Researcher: The target is the ribosomal subunit interface protein from Candidatus Kuenenbacteria: MLSINYTYKNISERDKKFLQDYCLKKLDRFKVLMKRFREEECRLEVKAEAFATKAAYKVELIIHLPGNILMAKEDDHTIIEATDLAVDKLIIQLRKLISKNQ

The starting nanobody, numbered sequentially along its chain, is: QLQLVESGGGLVQAGGSMRLSCAASGTISIDGMGWHRQAPGKQRELVARVFNIFIIYDDSVKGRFTISRDNTKNTVYLQMNSLKVEDTAVYYCAAFRLADGGGGGSRDYWGQGTQVTVSS

Structure prediction before any mutation:
């Protein structure tokens, strides 16, 4: 199983649950791509921060693979959209890594 | 509907081990399962959660507790090692179905809970 660690800064309990549930739904798209790796050797970090003065959220995803670390970071007015953008960006990087001959 | 049947709670000495089991049965499709706990006077909190290839632990139990799942039986297990007095709580099995469509969130289903008591 691939472990996920969540880190929050200035995020309400409601938004934490919202983020976790929505993130799992979006990350379901990873399962086919992750067949290339031993899942127990991988981990995912999810970092979320709210910026009250900007009415914005930052979501950062870091996936640790054997021999590689990939990262995606996005900001948006909603935590859901920031998560969508970050996941899409991470998937693109993962596909590029897989398509390389190393 | 959905039934969650928990087993394995009880009294244990600090430093000891205990294993909880939870079987889900019924006609409702579920996406994942997990364990929560509620200590006296506190809110229910996540202990561990499994979904797809993913696993989540609360920081307070990482390295001591192991969640595992038997997908063929819709059963989840929680192996608890190096138990501390602070782990004393009612442990609830949870099943969840993630929202379809444009919203976030989940629909959660709960077991009856099983008491785990860790004595020094």
């Amino acid at each position: 199983m691939l472990s996920i660690n969540y880190t929050y800064k200035n995020i309400s309990e409601r938004d934490k649950k919202f983020l976790q549930d929505y993130c799992l739904k979006k990350l379901d798209r990873f399962k086919v791509l992750m067949k290339r790796f031993r899942e127990e050797e991988c981990r995912l970090e999810v970092k979320a921060e709210a910026f009250a003065t900007k009415a914005a959220y930052k979501v950062e995803l870091i996936i640790h693979l054997p021999g590689n670390i990939l990262m995606a970071k996005e900001d948006d007015h909603t935590i859901i959209e920031a998560t969508d953008l970050a996941v899409d960006k991470l998937i693109i990087q993962l596909r590029k890594l897989i398509s390389k001959n190393q | 509907q959905l039934q969650l049947v928990e087993s394995g709670g009880g009294l244990v000495q600090a430093g000891g081990s205990m294993r909880l089991s939870c079987a889900a049965s019924g006609t409702i499709s579920i996406d994942g399962m997990g364990w929560h706990r509620q200590a006296p006077g506190k809110q229910r909190e996540l202990v561990a959660r499994v979904f797809n290839i993913f696993i989540i632990y609360d920081d307070s139990v990482k390295g001591r507790f192991t969640i595992s799942r038997d997908n063929t039986k819709n059963t989840v297990y929680l192996q608890m090692n190096s138990l501390k007095v602070e782990d004393t709580a009612v442990y609830y099995c949870a099943a969840f179905r993630l929202a379809d469509g444009g919203g976030g969130g989940s629909r959660d289903y709960w077991g009856q809970g099983t008491q785990v008591t860790v004595s020094s």

Modeller: All structures and outcomes here come from computer predictions of the binding interface, not from measurements.

Researcher: With the starting design as the reference, what happens on changing the binder's phenylalanine 54 to proline?

Modeller: It is a far poorer predicted binder. Phe54, in CDR2, rests against the target's Leu2, Ile4 and Leu27, and with proline no reliable binding pose emerges. Proline removes the aromatic ring and may also distort a stretch whose backbone pairs with the target's first strand.

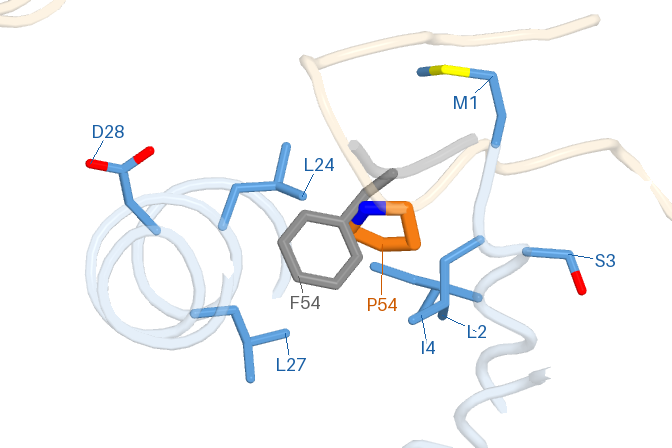
Phenylalanine 54 to proline is overlaid on the reference pose near target Leu2, Ile4 and Leu27, with the old side chain gray, the new one orange and target residues blue. Each close-up shows one of several predicted models, with close polar atoms joined by dashes; some don't hold up in repeat predictions, and the text doesn't count them.

Researcher: And phenylalanine 54 to valine?

Modeller: That is expected to reduce affinity sharply, and the binder's placement becomes uncertain. Valine is hydrophobic and suits strands, but is probably too short to fill the space between the target's strand and helix.

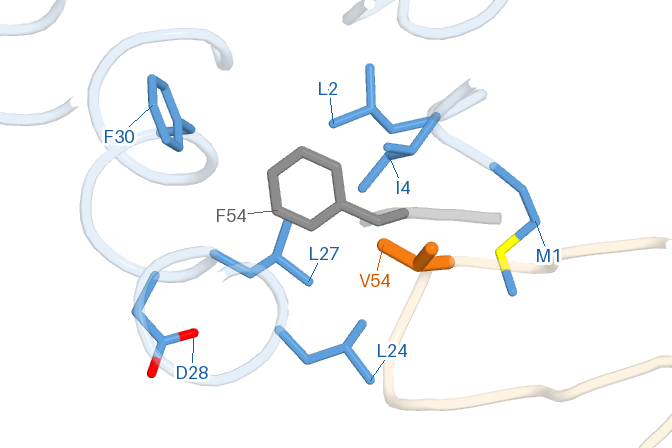
Phenylalanine 54 to valine is shown with target Leu2, Ile4 and Leu27.

Researcher: What about phenylalanine 96 to alanine, in CDR3?

Modeller: The design is a much poorer predicted binder. Phe96 lies against Leu24 on the target's helix, whereas the alanine variant has no dependable pose. A methyl group presumably cannot cover that leucine as the ring does.

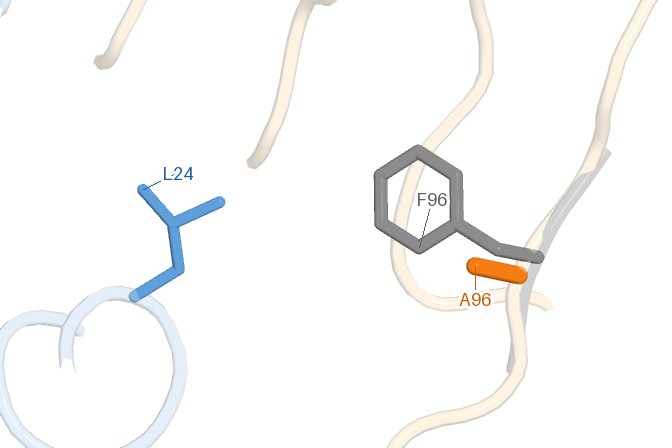
Phenylalanine 96 to alanine is shown beside target Leu24.

Researcher: Suppose we combine phenylalanine 54 to valine, glycine 103 to arginine, glycine 105 to arginine and aspartate 108 to threonine.

Modeller: Expected affinity is greatly reduced, and the new contacts cannot be assigned. In the reference, both CDR3 glycines only graze the target, while Asp108 forms a salt bridge with target Lys17 that neutral threonine cannot make. Val54 is damaging alone and could account for the result.

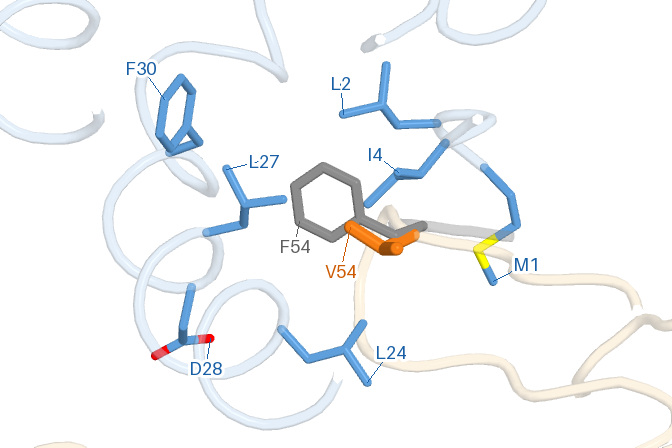
Phenylalanine 54 to valine, one of this design's changes, appears with target Leu2, Ile4 and Leu27.

Researcher: How about isoleucine 55 to valine, aspartate 100 to tyrosine, glycine 102 to proline and aspartate 108 to glutamate?

Modeller: Predicted affinity is essentially unchanged, so the reference stays. Val55 keeps the backbone hydrogen bonds to target Leu2 and Ile4, and Glu108, still negative, keeps the salt bridge to Lys17. Binder position 100 only brushes target Lys25 either way, and position 102 makes no lasting contact.

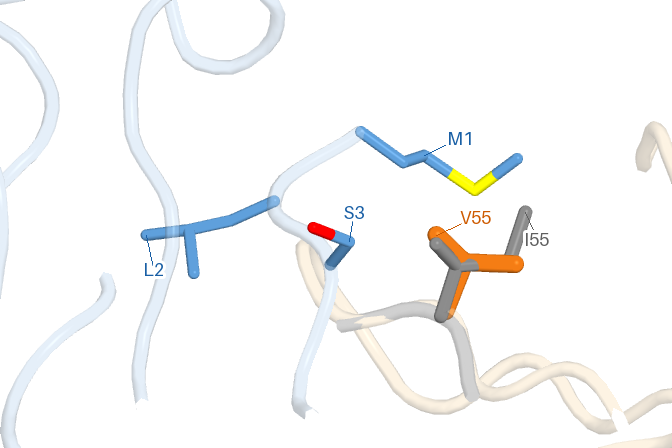
Isoleucine 55 to valine is shown with target Met1, Leu2 and Ser3.

Researcher: What of phenylalanine 51 to valine, isoleucine 55 to leucine, leucine 98 to glutamine and glycine 105 to lysine?

Modeller: Together they give a far poorer predicted binder with no settled pose. Phe51 normally sits against target Leu24 and Asp28, and Leu98 against Asp21, Leu24 and Lys25. Shrinking one and making the other polar plausibly uncovers Leu24, though no single change can be blamed.

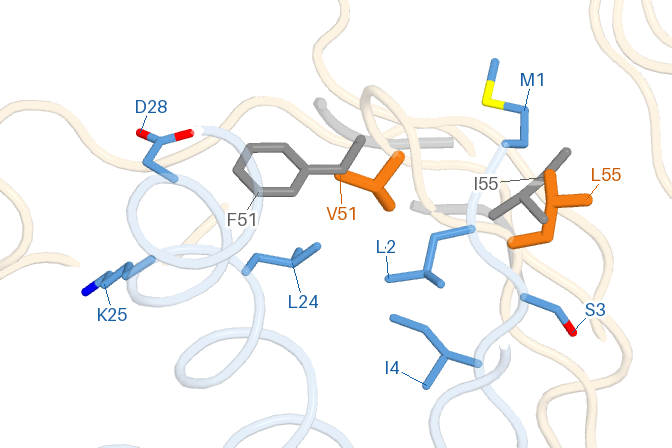
Isoleucine 55 to leucine and phenylalanine 51 to valine appear with target Met1, Ser3, Leu24 and Asp28.

Researcher: What does asparagine 52 to aspartate do?

Modeller: It is expected to reduce affinity. Asn52, in CDR2, hydrogen bonds to target Asp28 and leans on Lys31. Aspartate loses the amide donor and brings a negative charge near Asp28, but the variant's pose is too uncertain to confirm that explanation.

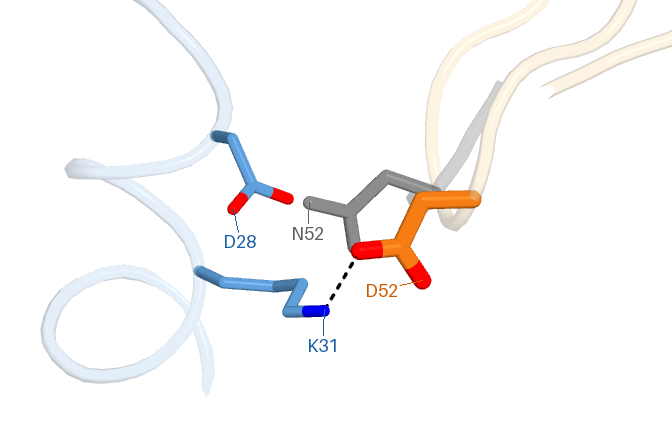
Asparagine 52 to aspartate is shown with target Asp28 and Lys31.

Researcher: And leucine 98 to lysine?

Modeller: This is a much poorer predicted binder. Leu98, in CDR3, fits against target Asp21, Leu24 and Lys25, and the lysine variant cannot be placed reliably. Although lysine might pair with Asp21, its charge probably sits badly beside hydrophobic Leu24 and positive Lys25.

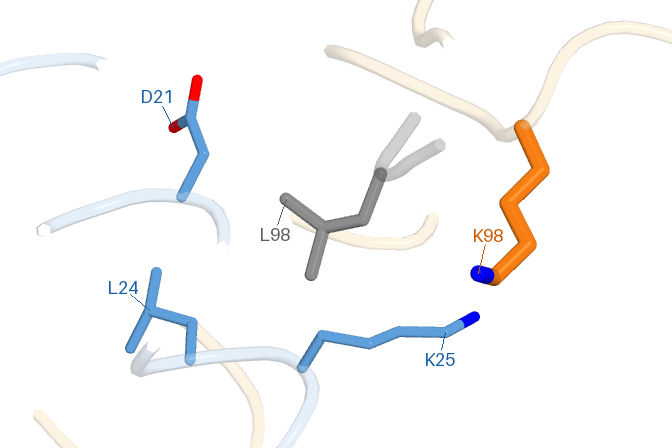
Leucine 98 to lysine is overlaid on the reference pose beside target Asp21, Leu24 and Lys25.

Researcher: What about isoleucine 55 to valine on its own?

Modeller: That is a better predicted binder and becomes the reference. Like isoleucine, valine touches target Met1 and Ser3 and makes backbone hydrogen bonds with Leu2 and Ile4. Both are beta-branched, which suits strand pairing. Elsewhere, binder Ser106 loses a backbone hydrogen bond to target Asp21, so the contacts do not explain the gain.

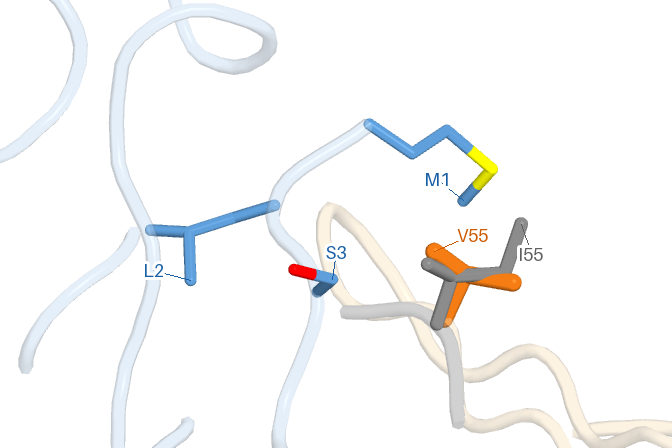
Isoleucine 55 to valine appears beside target Met1, Leu2 and Ser3.

Researcher: With Val55 in place, what follows from glycine 104 to alanine?

Modeller: The change is expected to enhance affinity and is carried forward. Gly104, in CDR3, only skims target Phe18, Tyr22 and Ile80, whereas alanine settles against Ile80. Binder Ser106 also regains its backbone bond to target Asp21. The methyl group probably adds hydrophobic contact and may steady this glycine-rich loop.

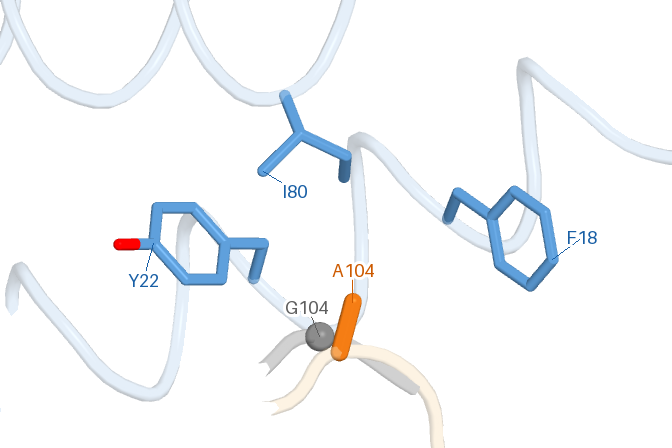
Glycine 104 to alanine is shown with target Phe18, Tyr22 and Ile80.

Researcher: Now take phenylalanine 51 to leucine, phenylalanine 54 to valine, isoleucine 56 to valine and glycine 102 to serine.

Modeller: The result is a far poorer predicted binder, without a trustworthy pose. Three hydrophobic CDR2 side chains shrink at once, including Ile56, which contacts target Ile4, Tyr6 and Leu24. That likely hollows out the interface, although Val54 alone might suffice.

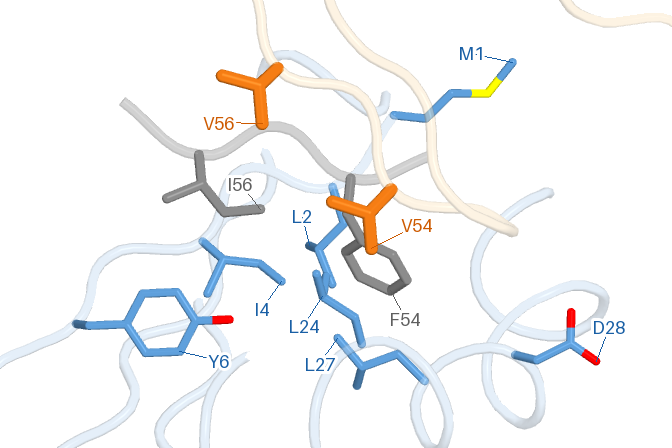
Phenylalanine 54 to valine and isoleucine 56 to valine appear with target Leu2, Ile4, Tyr6, Leu24 and Leu27.

Researcher: How does glycine 103 to tyrosine fare?

Modeller: It is expected to reduce affinity greatly. The backbone of Gly103 hydrogen bonds to target Lys25, while tyrosine hardly reaches that residue. In this version of the loop, glycine may permit a shape that tyrosine disfavors.

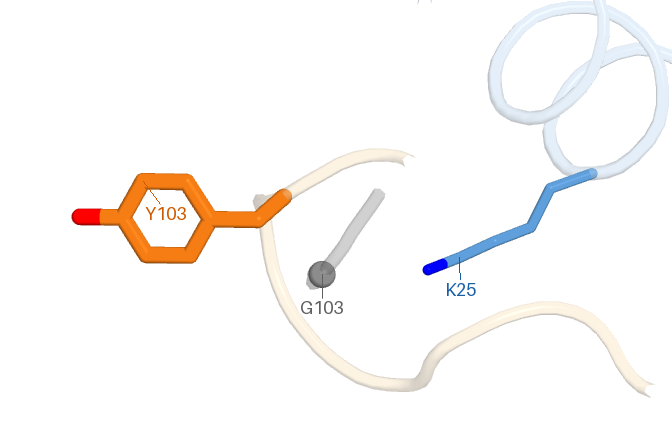
Glycine 103 to tyrosine is shown beside target Lys25.

Researcher: And phenylalanine 54 to isoleucine?

Modeller: That makes a much poorer predicted binder. In the current reference the ring reaches target Leu2, Ile4, Leu27 and Phe30. Isoleucine keeps the first two and picks up Leu24, but loses Leu27 and Phe30. The binder's Val55 and Ile56 also lose their packing against target Ser3 and Ile4, respectively. Hydrophobicity alone seems insufficient without the ring's reach and shape.

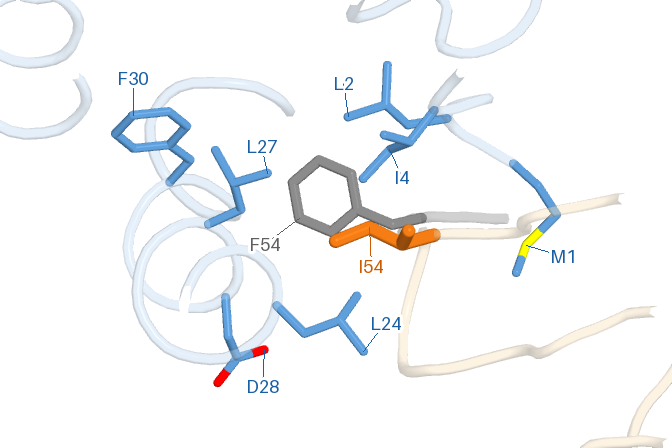
Phenylalanine 54 to isoleucine is shown with target Leu2, Ile4, Leu24, Leu27 and Phe30.

Researcher: What about asparagine 52 to glycine, leucine 98 to arginine, glycine 102 to lysine and serine 106 to arginine?

Modeller: A large reduction in affinity is expected, and no clear pose remains. The set removes side chains that hydrogen bond to the target, Asn52 to Asp28 and Ser106 to Lys17 and Asp21. It also puts a positive charge at binder position 98, echoing the lysine variant, but the effects cannot be separated.

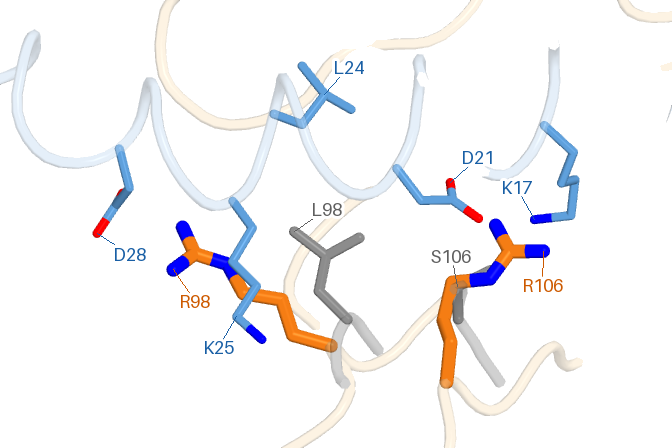
Leucine 98 to arginine and serine 106 to arginine are overlaid on the reference pose near target Lys17, Asp21, Leu24 and Lys25.

Researcher: And phenylalanine 51 to tyrosine, glycine 102 to proline, glycine 103 to tyrosine and glycine 105 to arginine?

Modeller: This design is a better predicted binder, and all four changes enter the reference. Tyr51 keeps the ring against target Leu24 and Asp28 and adds a hydrogen bond to Asp28. Pro102 nestles against target Tyr22 and Ile80, where glycine made little contact. Tyr103 and Arg105 have no consistent partner.

There are losses too: binder positions 99 and 103 give up backbone bonds to target Lys25, Arg49 leaves target Leu24, and Phe54 leaves target Phe30. The new contacts may outweigh these, but no change can be credited individually. Tyr103 is harmful alone, so its effect evidently depends on the accompanying changes.

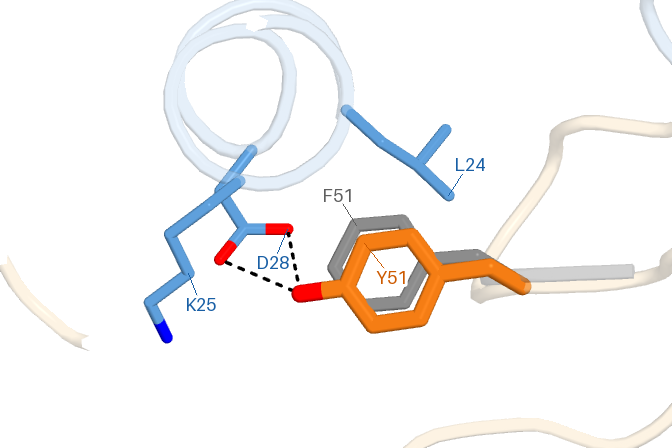
Phenylalanine 51 to tyrosine is shown with target Leu24, Lys25 and Asp28.

Researcher: What does asparagine 52 to aspartate do in this reference?

Modeller: Expected affinity stays about level, and Asn52 is retained. Aspartate trades the hydrogen bond to target Asp28 for a salt bridge with Lys31, while binder Ile53 loses contact with that lysine. These may roughly cancel. The same change is unfavorable in the starting design, so context matters here too.

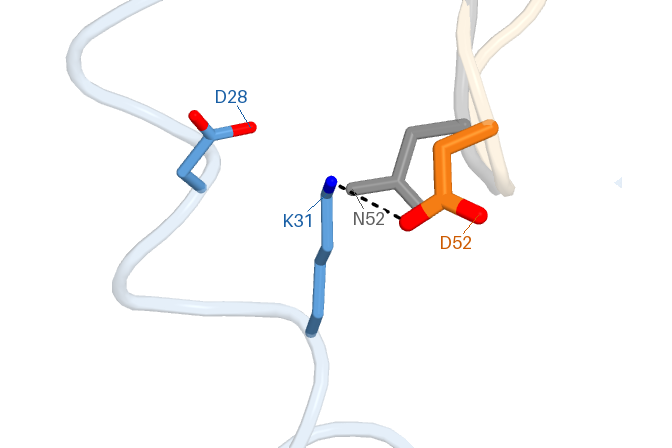
Asparagine 52 to aspartate appears beside target Asp28 and Lys31.

Researcher: How about isoleucine 53 to valine?

Modeller: It is a poorer predicted binder. Ile53, in CDR2, touches target Lys31, Met34 and Glu39. Valine preserves the backbone bond to target Leu2 but reaches only Glu39 of those three, and binder Asn52 also slips off Lys31. Isoleucine's extra carbon apparently helps span the gap.

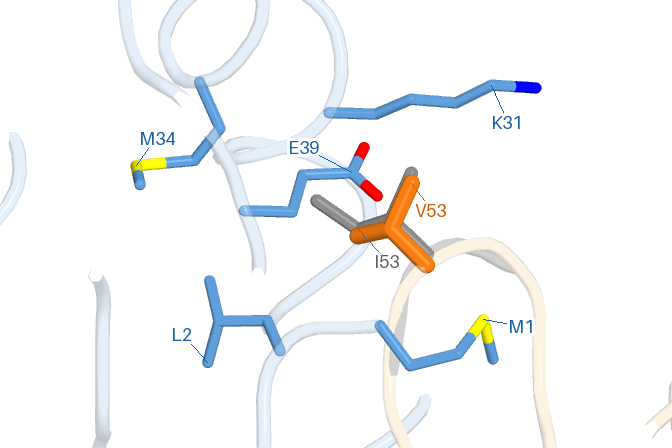
Isoleucine 53 to valine is shown with target Leu2, Lys31, Met34 and Glu39.

Researcher: Consider tyrosine 51 to lysine, tyrosine 57 to arginine, leucine 98 to valine and serine 106 to aspartate.

Modeller: These are expected to reduce affinity severely, leaving the pose unresolved. Tyr51 and Leu98 both cover target Leu24, which a charged chain and a shorter one probably do less well. Asp106 may also repel target Asp21, while binder Tyr57 has no stable contact to lose. Their separate contributions are unknown.

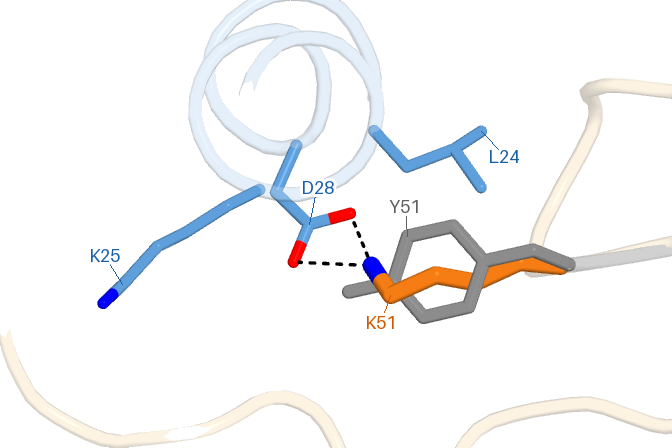
Tyrosine 51 to lysine is shown with target Leu24, Lys25 and Asp28.

Researcher: And phenylalanine 54 to tyrosine?

Modeller: It is a comparable predicted binder, so Phe54 stays. Tyrosine keeps the contacts with target Leu2, Ile4, Leu24 and Leu27 and adds a hydrogen bond to the backbone of Leu27. That bond may only repay the cost of burying a hydroxyl. Among the replacements here, only this aromatic one is tolerated.

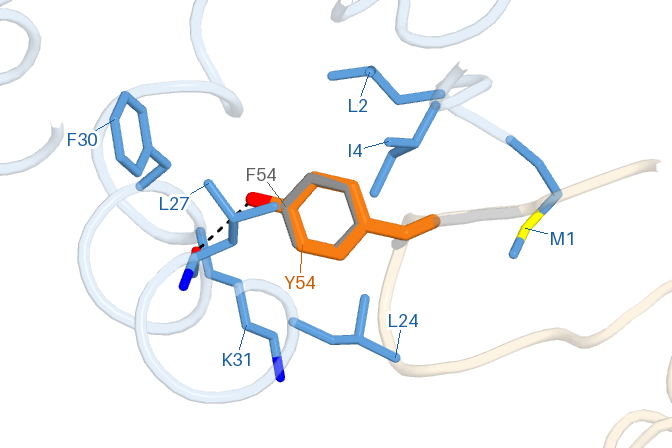
Phenylalanine 54 to tyrosine is shown with target Leu2, Ile4, Leu24 and Leu27.

Researcher: Which design is best overall?

Modeller: The one carrying Tyr51, Val55, Pro102, Tyr103, Ala104 and Arg105. It is a far better predicted binder than the start, with a confidently modelled interface: QLQLVESGGGLVQAGGSMRLSCAASGTISIDGMGWHRQAPGKQRELVARVYNIFVIYDDSVKGRFTISRDNTKNTVYLQMNSLKVEDTAVYYCAAFRLADGPYARSRDYWGQGTQVTVSS

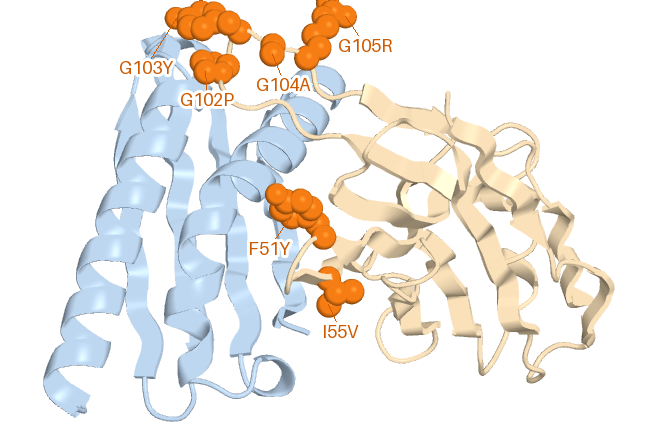
The whole final complex has the target in pale blue and the binder in pale orange, with side chains that differ from the start as orange spheres.

Researcher: So what does this target want from a binder?

Modeller: The predictions favor a CDR2 backbone that pairs with target Leu2 and Ile4, with isoleucine at 53, valine at 55 and an aromatic ring at 54 between the target's strand and helix. They also favor hydrophobic cover for target Leu24 from binder Tyr51, Phe96 and Leu98.

Around that core, the best design hydrogen bonds to target Asp28 through Tyr51 and Asn52, and its Arg49 and Asp108 form salt bridges with target Asp21 and Lys17. Compact nonpolar residues seem to suit the patch around target Tyr22 and Ile80, with direct support for alanine at 104 and only combined evidence for proline at 102.

The predictions argue against proline or aliphatic replacements at 54, shortening the side chain at 53 or 96, and positive charge at 98. Aspartate at 52 and tyrosine at 103 depend on the rest of the binder and need judging afresh in each design.